# Tuning an antibody Fv against ribosomal protein uS8c

A surface that mixes exposed nonpolar side chains with charged ones poses a double problem: a binder has to cover the former without stripping water from the latter and leaving them unpaired. This site on the small ribosomal subunit protein uS8c from Palmophyllaceae presented such a mixture, mostly on strands and loops.

Target sequence: MITDPIADILTRIRNSIARKHPFVILPLTKYAKIFAKILLDEGYILTVDEQFNENKKILILFLKYKYENKQKVSIFTSLKRISRPGLRVYINHKNIPYVLGGMGIAIISTSQGIFSDRKARQLNLGGELLCTIW

Starting Fv: VH: EVQLQQSGAELVKPGASVKLSCTASGFDLTYHTIHWVKQRPEQGLEWIGRIIPQYGLTKYDPKFQGKATITADTSSNAAYLQLSSLTSEDTAVYFCARNEYYEDYWGQGTLVTVSS VL: DIVLTQSPASLAVSLGQRATISCRASESINDDQDYSYHWYQQKPGQPPKLLIYRHSNLHSGIPTRFSGSGSRTDFTLTINPVEADDVATYYCQQHNGAPAAFGGGTKLEIK

In silico complex, binder last:
Amino acid sequence: MITDPIADILTRIRNSIARKHPFVILPLTKYAKIFAKILLDEGYILTVDEQFNENKKILILFLKYKYENKQKVSIFTSLKRISRPGLRVYINHKNIPYVLGGMGIAIISTSQGIFSDRKARQLNLGGELLCTIW
Amino acid sequence: EVQLQQSGAELVKPGASVKLSCTASGFDLTYHTIHWVKQRPEQGLEWIGRIIPQYGLTKYDPKFQGKATITADTSSNAAYLQLSSLTSEDTAVYFCARNEYYEDYWGQGTLVTVSS
Amino acid sequence: DIVLTQSPASLAVSLGQRATISCRASESINDDQDYSYHWYQQKPGQPPKLLIYRHSNLHSGIPTRFSGSGSRTDFTLTINPVEADDVATYYCQQHNGAPAAFGGGTKLEIK
């Protein structure tokens, strides 16, 4: 049983990046789909695919890399879990952080769903600050 | 020195099956996506399918479902394309490729000729 | 299923002139920054060779006279100026995992 599904997603992405794999495989869950959509829309991943693996639905995130000094380097620098079971972090819409002055993103769970900091500001919605990514 | 080395040309009879190989060197095939592409004489490129060998995950273009079977053997660092119930329409060059947008590696191609 | 239609099917261009090859997708695809249309060059007896990835990014070692542009359903490969070494067939490709669609190809010749 996964006690923190969001932390699990972030850990799987970090592990794949560390090995410079072209993709990460996630179980097809509501959180995974929402996370993948946000990452895709914000330009952190190339694309997403859904597929069956041995009668289980999976989500395949195709990872994005760049070359710096002829080295393959991930687009991601930091994937940080903020609010955790046992230590929740809530923010109102006026206090939604700008990650790296707006160059990164925050992911927020609101009354109307899970959104990026950009979308949450547009909707004037606060909520639980799930993670930051940059 | 990333390379994909494909097996040699095949001359086969209609109704038979053939299994083509694609051996990787310079990288671990397990952790990449390997594609198979068909090209009939004087015709364009047709995507057949791909495999992610780490989990044996395959995906096929619908017109090749039932015709093509893609497998991999991570211990030999190779991927395979099996074609069944061969007809003259299967006469083509078959390429394997590792295509990851900015990284582009192709095998040299394998000619399959189906003739009676 | 996505169908890619290239035009023209063949093209004859004088050395030093501009060649323009178009690729149109049969349906609108999500227009994100990394959703990919690629351009390939293929000479007889050789595998395809990547020229342009993700619409307009020049692959390593490809001359700057090749360029790509476009978005959504309409994409263009431009060769300017055309050189003798450019005689080949050119393919567009849409790639989002699978199926990966190829265009029908455009044969470039020098007139």

Residues are numbered sequentially along each chain, not by an antibody convention. All structures were computed, and every change in binding was a model's assessment of the interface, not a measurement.

At the start, heavy-chain CDR-H2 lay against target Phe23, Ile25, Ile58 and Ile60 and made polar contacts with Asp49 and Gln51, while CDR-H3 reached target Tyr67 and Lys72. Each trial was compared with the reference, meaning the best design up to that point.

## 1. Heavy-chain T33I

Heavy-chain Thr33, in CDR-H1, only grazed target Phe23 and Phe62. T33I appeared to improve predicted binding and entered the reference. The isoleucine packed against both rings and target Pro22, and heavy-chain Ile52 also reached target Phe62. Exchanging a hydroxyl for a little more hydrocarbon probably filled out this nonpolar patch.

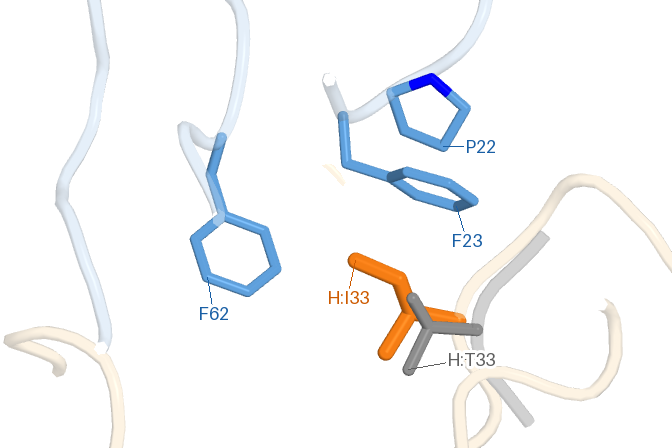
Heavy-chain T33I, with the old side chain in gray, the new one in orange, and target Pro22, Phe23 and Phe62 in blue. Here and below, any dashes link polar atoms that lie close in one sampled model; a bond that most other predictions lack is treated as absent in the text.

## 2. Light-chain N96D

Light-chain Asn96, in CDR-L3, brushed target Thr47. Here N96D kept predicted binding about steady and was not retained. The aspartate skimmed target Leu46, Thr47 and Phe62, while heavy-chain Ile52 lost target Phe62. The added charge seemingly found no partner.

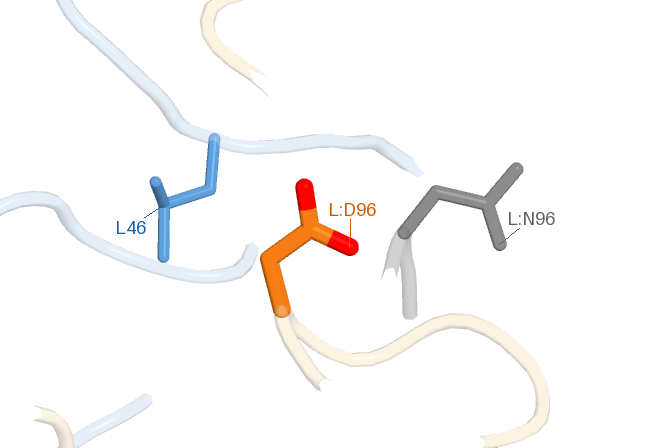
Light-chain N96D near target Leu46, with the old binder overlaid on the new pose.

## 3. Heavy-chain I33L, L57M and E103Y

Heavy-chain Ile33 covered target Pro22, Phe23 and Phe62, while heavy-chain Leu57, in CDR-H2, met target Ile58. Heavy-chain Glu103, in CDR-H3, lay against target Tyr67 and hydrogen-bonded to it. The combination was flagged as probably far looser in the model and was discarded.

The pose shifted: Leu33 held only target Phe23, Met57 stayed on target Ile58, and Tyr103 had no stable partner. Lost packing and the lost hydrogen bond may both have mattered, but no single mutation could be blamed.

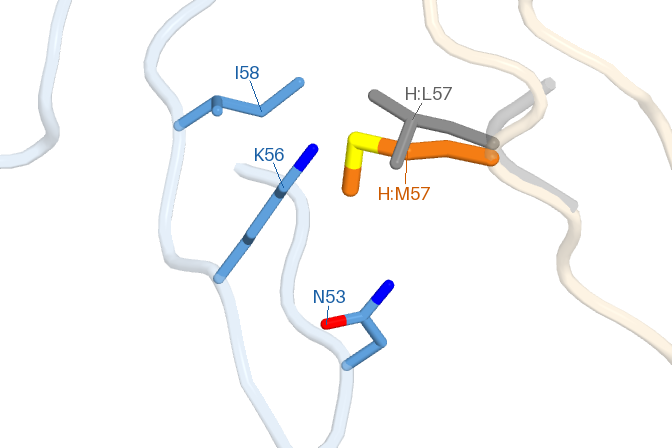
Heavy-chain L57M near target Asn53, Lys56 and Ile58, with the old binder overlaid on the new pose.

## 4. Heavy-chain I52Y

Heavy-chain Ile52, in CDR-H2, sat among target Phe23, Ile60 and Phe62. Carrying I52Y, the Fv was predicted to attach far less firmly, so isoleucine stayed. The variant could not be placed reliably, leaving its contacts unknown. A tyrosine ring may simply have been too large for the space.

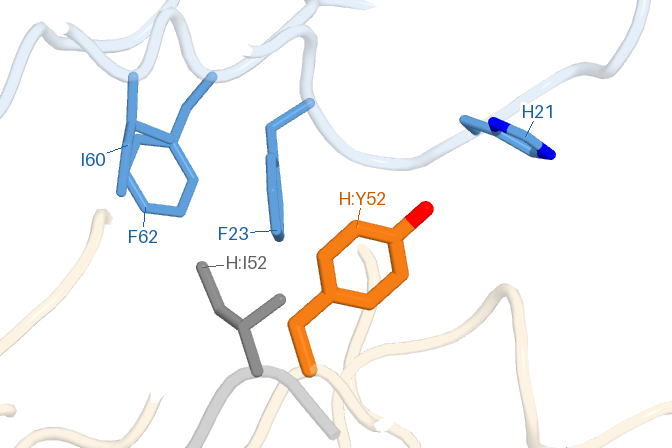
Heavy-chain I52Y with target His21, Phe23, Ile60 and Phe62.

## 5. Heavy-chain Y102F

Heavy-chain Tyr102, in CDR-H3, rested on target Tyr65, Tyr67 and Lys72. Upon Y102F, the complex was predicted to form more readily, and the mutation joined the reference. Phenylalanine kept those contacts and added target Lys66. Removing the hydroxyl perhaps let the ring settle closer without burying a polar group.

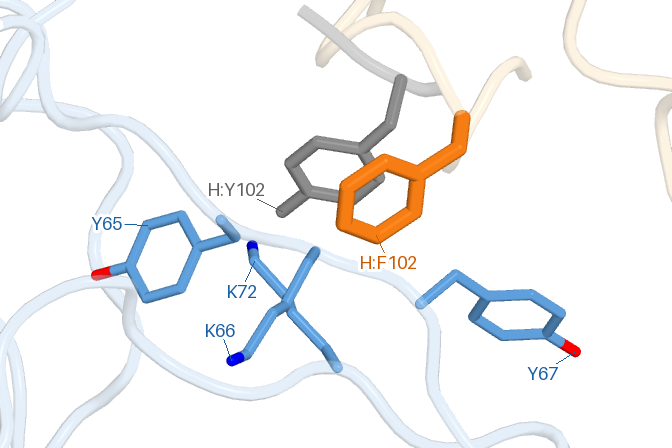
Heavy-chain Y102F with target Tyr65, Lys66, Tyr67 and Lys72.

## 6. Heavy-chain Q54V

Heavy-chain Gln54, in CDR-H2, made glancing contact with target Phe23. Q54V appeared to have essentially no effect on modelled binding and was set aside. Valine packed against that ring, and heavy-chain Tyr101 picked up target Lys64, but these additions brought no evident benefit.

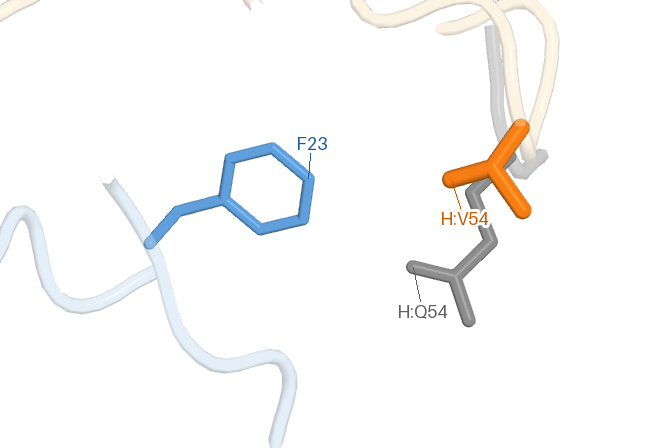
Heavy-chain Q54V beside target Phe23.

## 7. Heavy-chain E103T

In this reference, heavy-chain Glu103 lay along target Lys72 and formed a salt bridge with it. Here E103T lowered predicted binding and was rejected. Threonine scarcely reached the lysine, which also lost its bridge to heavy-chain Glu100, and light-chain Asn96 no longer packed against target Thr47. A short, neutral side chain probably left the lysine's charge poorly compensated.

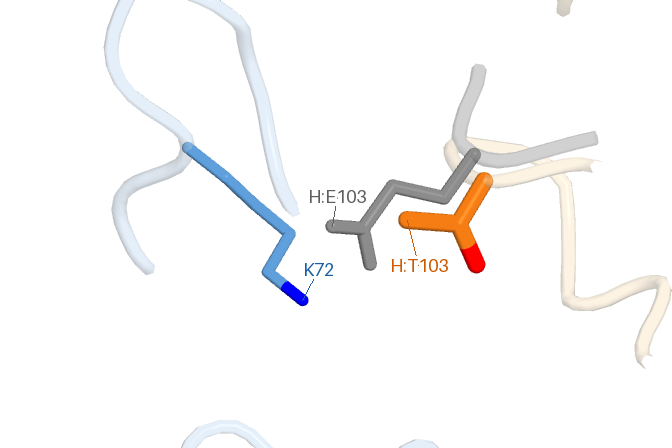
Heavy-chain E103T beside target Lys72.

## 8. Heavy-chain L57D

Heavy-chain Leu57 leaned on target Asn53 and Ile58. The prediction marked L57D as probably much looser than the reference, which kept its leucine.

Aspartate met target Gln51 and hydrogen-bonded to it, but sat close to target Asp49. Heavy-chain Arg50 and the heavy-chain Thr58 backbone lost their hydrogen bonds to that glutamine, and heavy-chain Glu100 lost its bridge to target Lys72. Repulsion between carboxylates and a disrupted polar network likely outweighed the new bond.

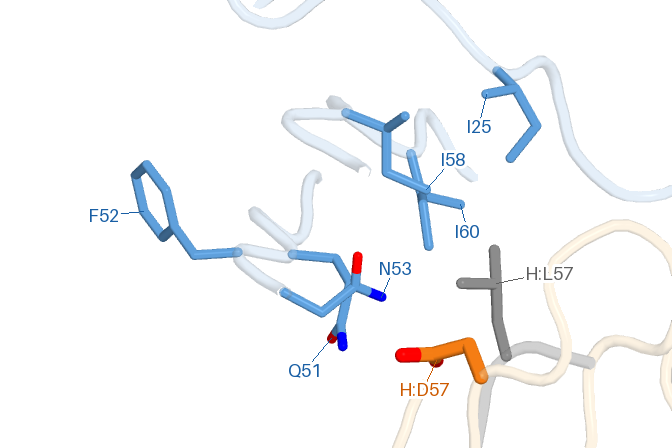
Heavy-chain L57D with target Ile25, Gln51, Asn53 and Ile58.

## 9. Heavy-chain I33F

Heavy-chain Ile33 spanned target Pro22, Phe23 and Phe62. With I33F, the Fv was expected to attach far less firmly, and the mutation was dropped. The new ring kept both phenylalanines but lost the proline. Heavy-chain Glu100 also lost its bridge to target Lys72, and light-chain Asn96 its packing against target Thr47. This position apparently needed a particular size and shape as well as hydrophobicity.

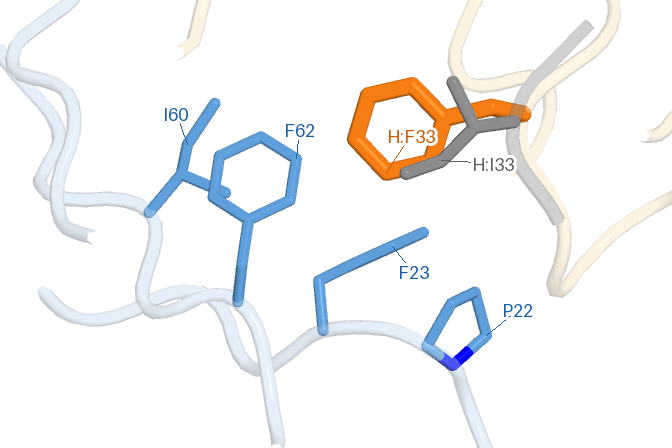
Heavy-chain I33F with target Pro22, Phe23, Ile60 and Phe62.

## 10. Heavy-chain R50Q

Heavy-chain Arg50, in CDR-H2, formed a salt bridge with target Asp49 and a hydrogen bond with target Gln51. Upon R50Q, the complex was predicted to form far less readily, so arginine remained.

Glutamine found no lasting contact. Heavy-chain Leu57 gained target Gln51, but heavy-chain Ile33, Ile52 and Thr58 lost target Pro22, Ile60 and Gln51, respectively. Arginine's reach and charge probably helped to position the surrounding interface.

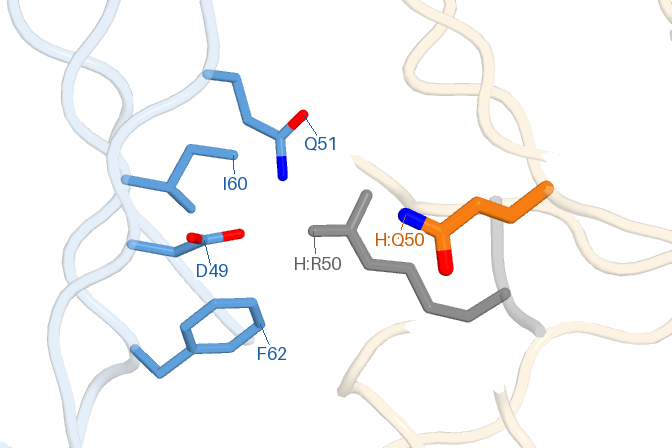
Heavy-chain R50Q with target Asp49, Gln51, Ile60 and Phe62.

## 11. Heavy-chain H32Y, Y55R and E100V

Heavy-chain His32 (CDR-H1) and Glu100 (CDR-H3) touched target Pro22, with the glutamate also bridging to target Lys72. Heavy-chain Tyr55 (CDR-H2) covered target Ile25. Together the mutations appeared to leave predicted binding about unchanged and were not kept.

Tyr32 retained the proline, whereas Val100 only grazed it and could form no salt bridge. Arg55 kept target Ile25 and added packing and a hydrogen bond with target Asn53. Light-chain Tyr53 met target Tyr67 and hydrogen-bonded to its backbone. Gains and losses may have cancelled.

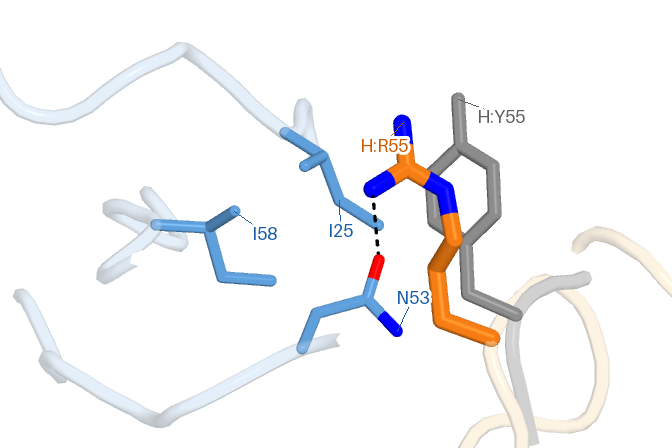
Heavy-chain Y55R with target Ile25, Asn53 and Ile58.

## 12. Light-chain S60T

Light-chain Ser60, in CDR-L2, had no consistent contact with the target. Here S60T held computed binding roughly steady, and the reference stood. Threonine just reached target Tyr67, presumably too lightly for its extra methyl group to matter.

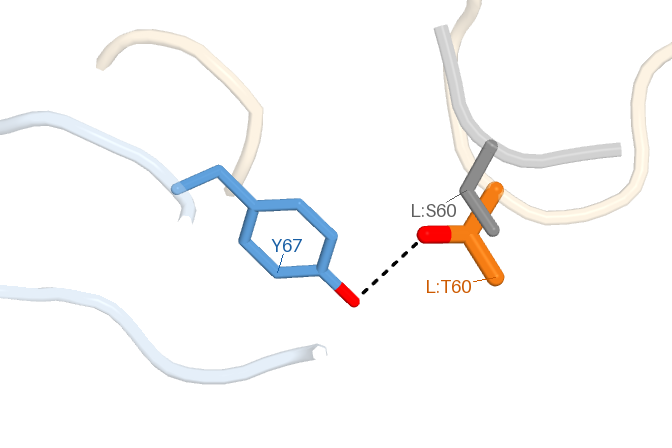
Light-chain S60T beside target Tyr67.

## 13. Heavy-chain Y31R and Y55N, light-chain G97T

Heavy-chain Tyr31 (CDR-H1) rested on target His21 and heavy-chain Tyr55 on target Ile25, while light-chain Gly97 (CDR-L3) skimmed target Phe62. This set was flagged as probably far looser in the prediction and was discarded. No dependable pose emerged. Removing aromatic surface or crowding the glycine's position could have been responsible, but the effects could not be separated.

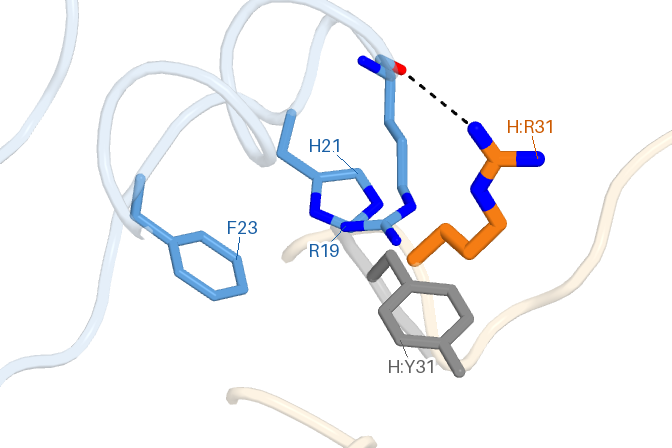
Heavy-chain Y31R with target Arg19, His21 and Phe23.

## 14. Heavy-chain L57P and K59R, light-chain S36G

In CDR-H2, heavy-chain Leu57 touched target Asn53 and Ile58, and heavy-chain Lys59 paired with target Asp49. Light-chain Ser36 (CDR-L1) brushed target Leu46. Carrying all three mutations, the Fv was predicted to attach about as firmly, and none was adopted.

Pro57 kept the leucine's partners and added target Ile60. Arg59 preserved the salt bridge, met target Gln51 and hydrogen-bonded to the target Glu50 backbone. Heavy-chain Gln54 gained target Phe23 and Ile25, but light-chain Gly36 had no stable contact and light-chain Asn96 lost target Thr47. Preserving both nonpolar contact and positive charge may explain the tolerance.

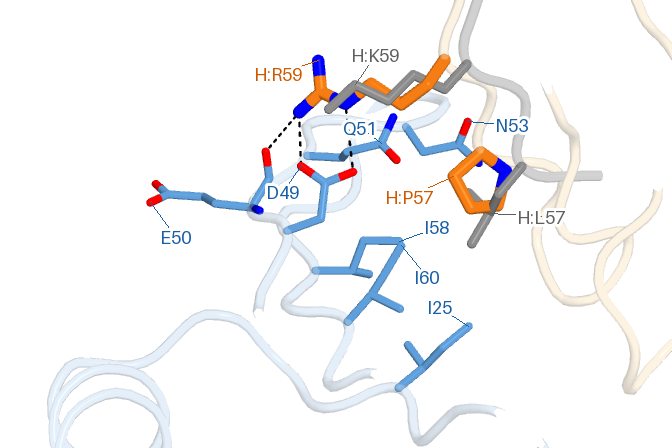
Heavy-chain L57P and K59R with target Asp49, Glu50, Gln51, Asn53, Ile58 and Ile60.

## 15. Heavy-chain Y101G and F102K, light-chain D32V

In CDR-H3, heavy-chain Tyr101 lay on target Leu46, and heavy-chain Phe102 on target Tyr65, Lys66, Tyr67 and Lys72. Light-chain Asp32 (CDR-L1) formed a salt bridge with target Lys37 but sat near target Asp41. Upon these mutations, the complex was predicted to form more readily, and all three entered the reference.

Gly101 had no persistent partner, Lys102 kept only target Tyr67, and Val32 grazed target Asp41, Glu42 and Gly43. These sparser contacts did not explain the gain. Relief of repulsion near the target's acidic residues was a possibility, although no mutation was tested alone.

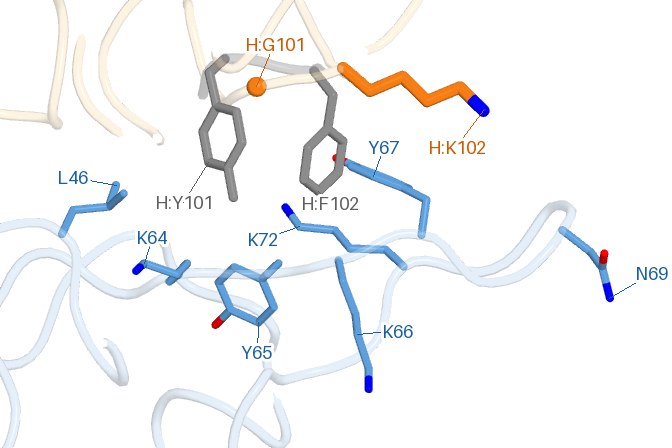
Heavy-chain F102K and Y101G with target Leu46, Lys64, Tyr65, Lys66, Tyr67 and Lys72.

## 16. Heavy-chain E103W

Heavy-chain Glu103 still lay against target Lys72 in a salt bridge. E103W appeared to impair predicted binding and was rejected. The pose moved, and tryptophan found no stable contact. With threonine also unfavorable, and tyrosine part of an unfavorable combination, the missing negative charge seemed the common cause.

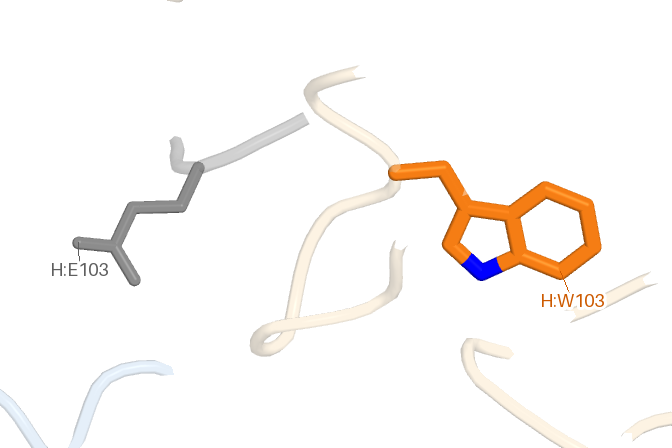
Heavy-chain E103W, with the old binder overlaid on the new pose and no target residue near enough to draw.

## 17. Light-chain P99S

Light-chain Pro99, in CDR-L3, made no sustained contact with the target. Here P99S raised predicted binding and was kept. Serine had no regular partner either, so direct contacts offered no explanation. Releasing proline's backbone constraint may have let the loop settle differently.

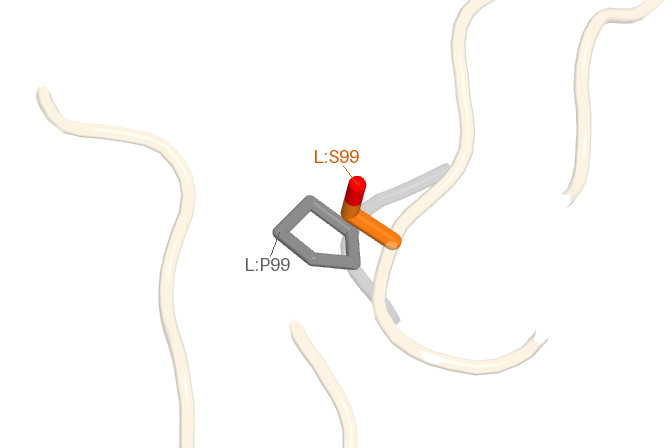
Light-chain P99S, with no target residue near enough to draw.

## What the predictions favored

The best design carried heavy-chain T33I, Y101G and Y102K (by way of phenylalanine), with light-chain D32V and P99S. Its interface was modelled with confidence, and its predicted binding was far better than that of the starting Fv.

Final Fv: VH: EVQLQQSGAELVKPGASVKLSCTASGFDLTYHIIHWVKQRPEQGLEWIGRIIPQYGLTKYDPKFQGKATITADTSSNAAYLQLSSLTSEDTAVYFCARNEGKEDYWGQGTLVTVSS VL: DIVLTQSPASLAVSLGQRATISCRASESINDVQDYSYHWYQQKPGQPPKLLIYRHSNLHSGIPTRFSGSGSRTDFTLTINPVEADDVATYYCQQHNGASAAFGGGTKLEIK

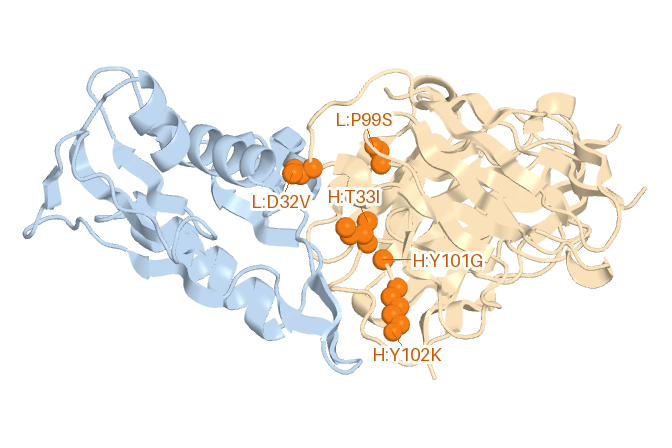
The final complex, with the target in pale blue, the Fv in pale orange and side chains that differ from the start as orange spheres.

The predictions favored branched aliphatic side chains over target Pro22, Phe23, Ile60 and Phe62, supplied by heavy-chain Ile33 and Ile52. Around that core they favored complementary charges: heavy-chain Arg50 facing target Asp49 and Gln51, supported by lysine or arginine at heavy-chain 59, and heavy-chain Glu103 facing target Lys72. Heavy-chain 57 suited a nonpolar residue against target Ile58.

Aromatic rings at heavy-chain 101 and 102 were dispensable, at least alongside light-chain Val32, and serine was preferred to proline at light-chain 99. The changes to avoid, by these predictions, were aromatic bulk at heavy-chain 33 or 52, a carboxylate at heavy-chain 57, and loss of charge at heavy-chain 50 or 103.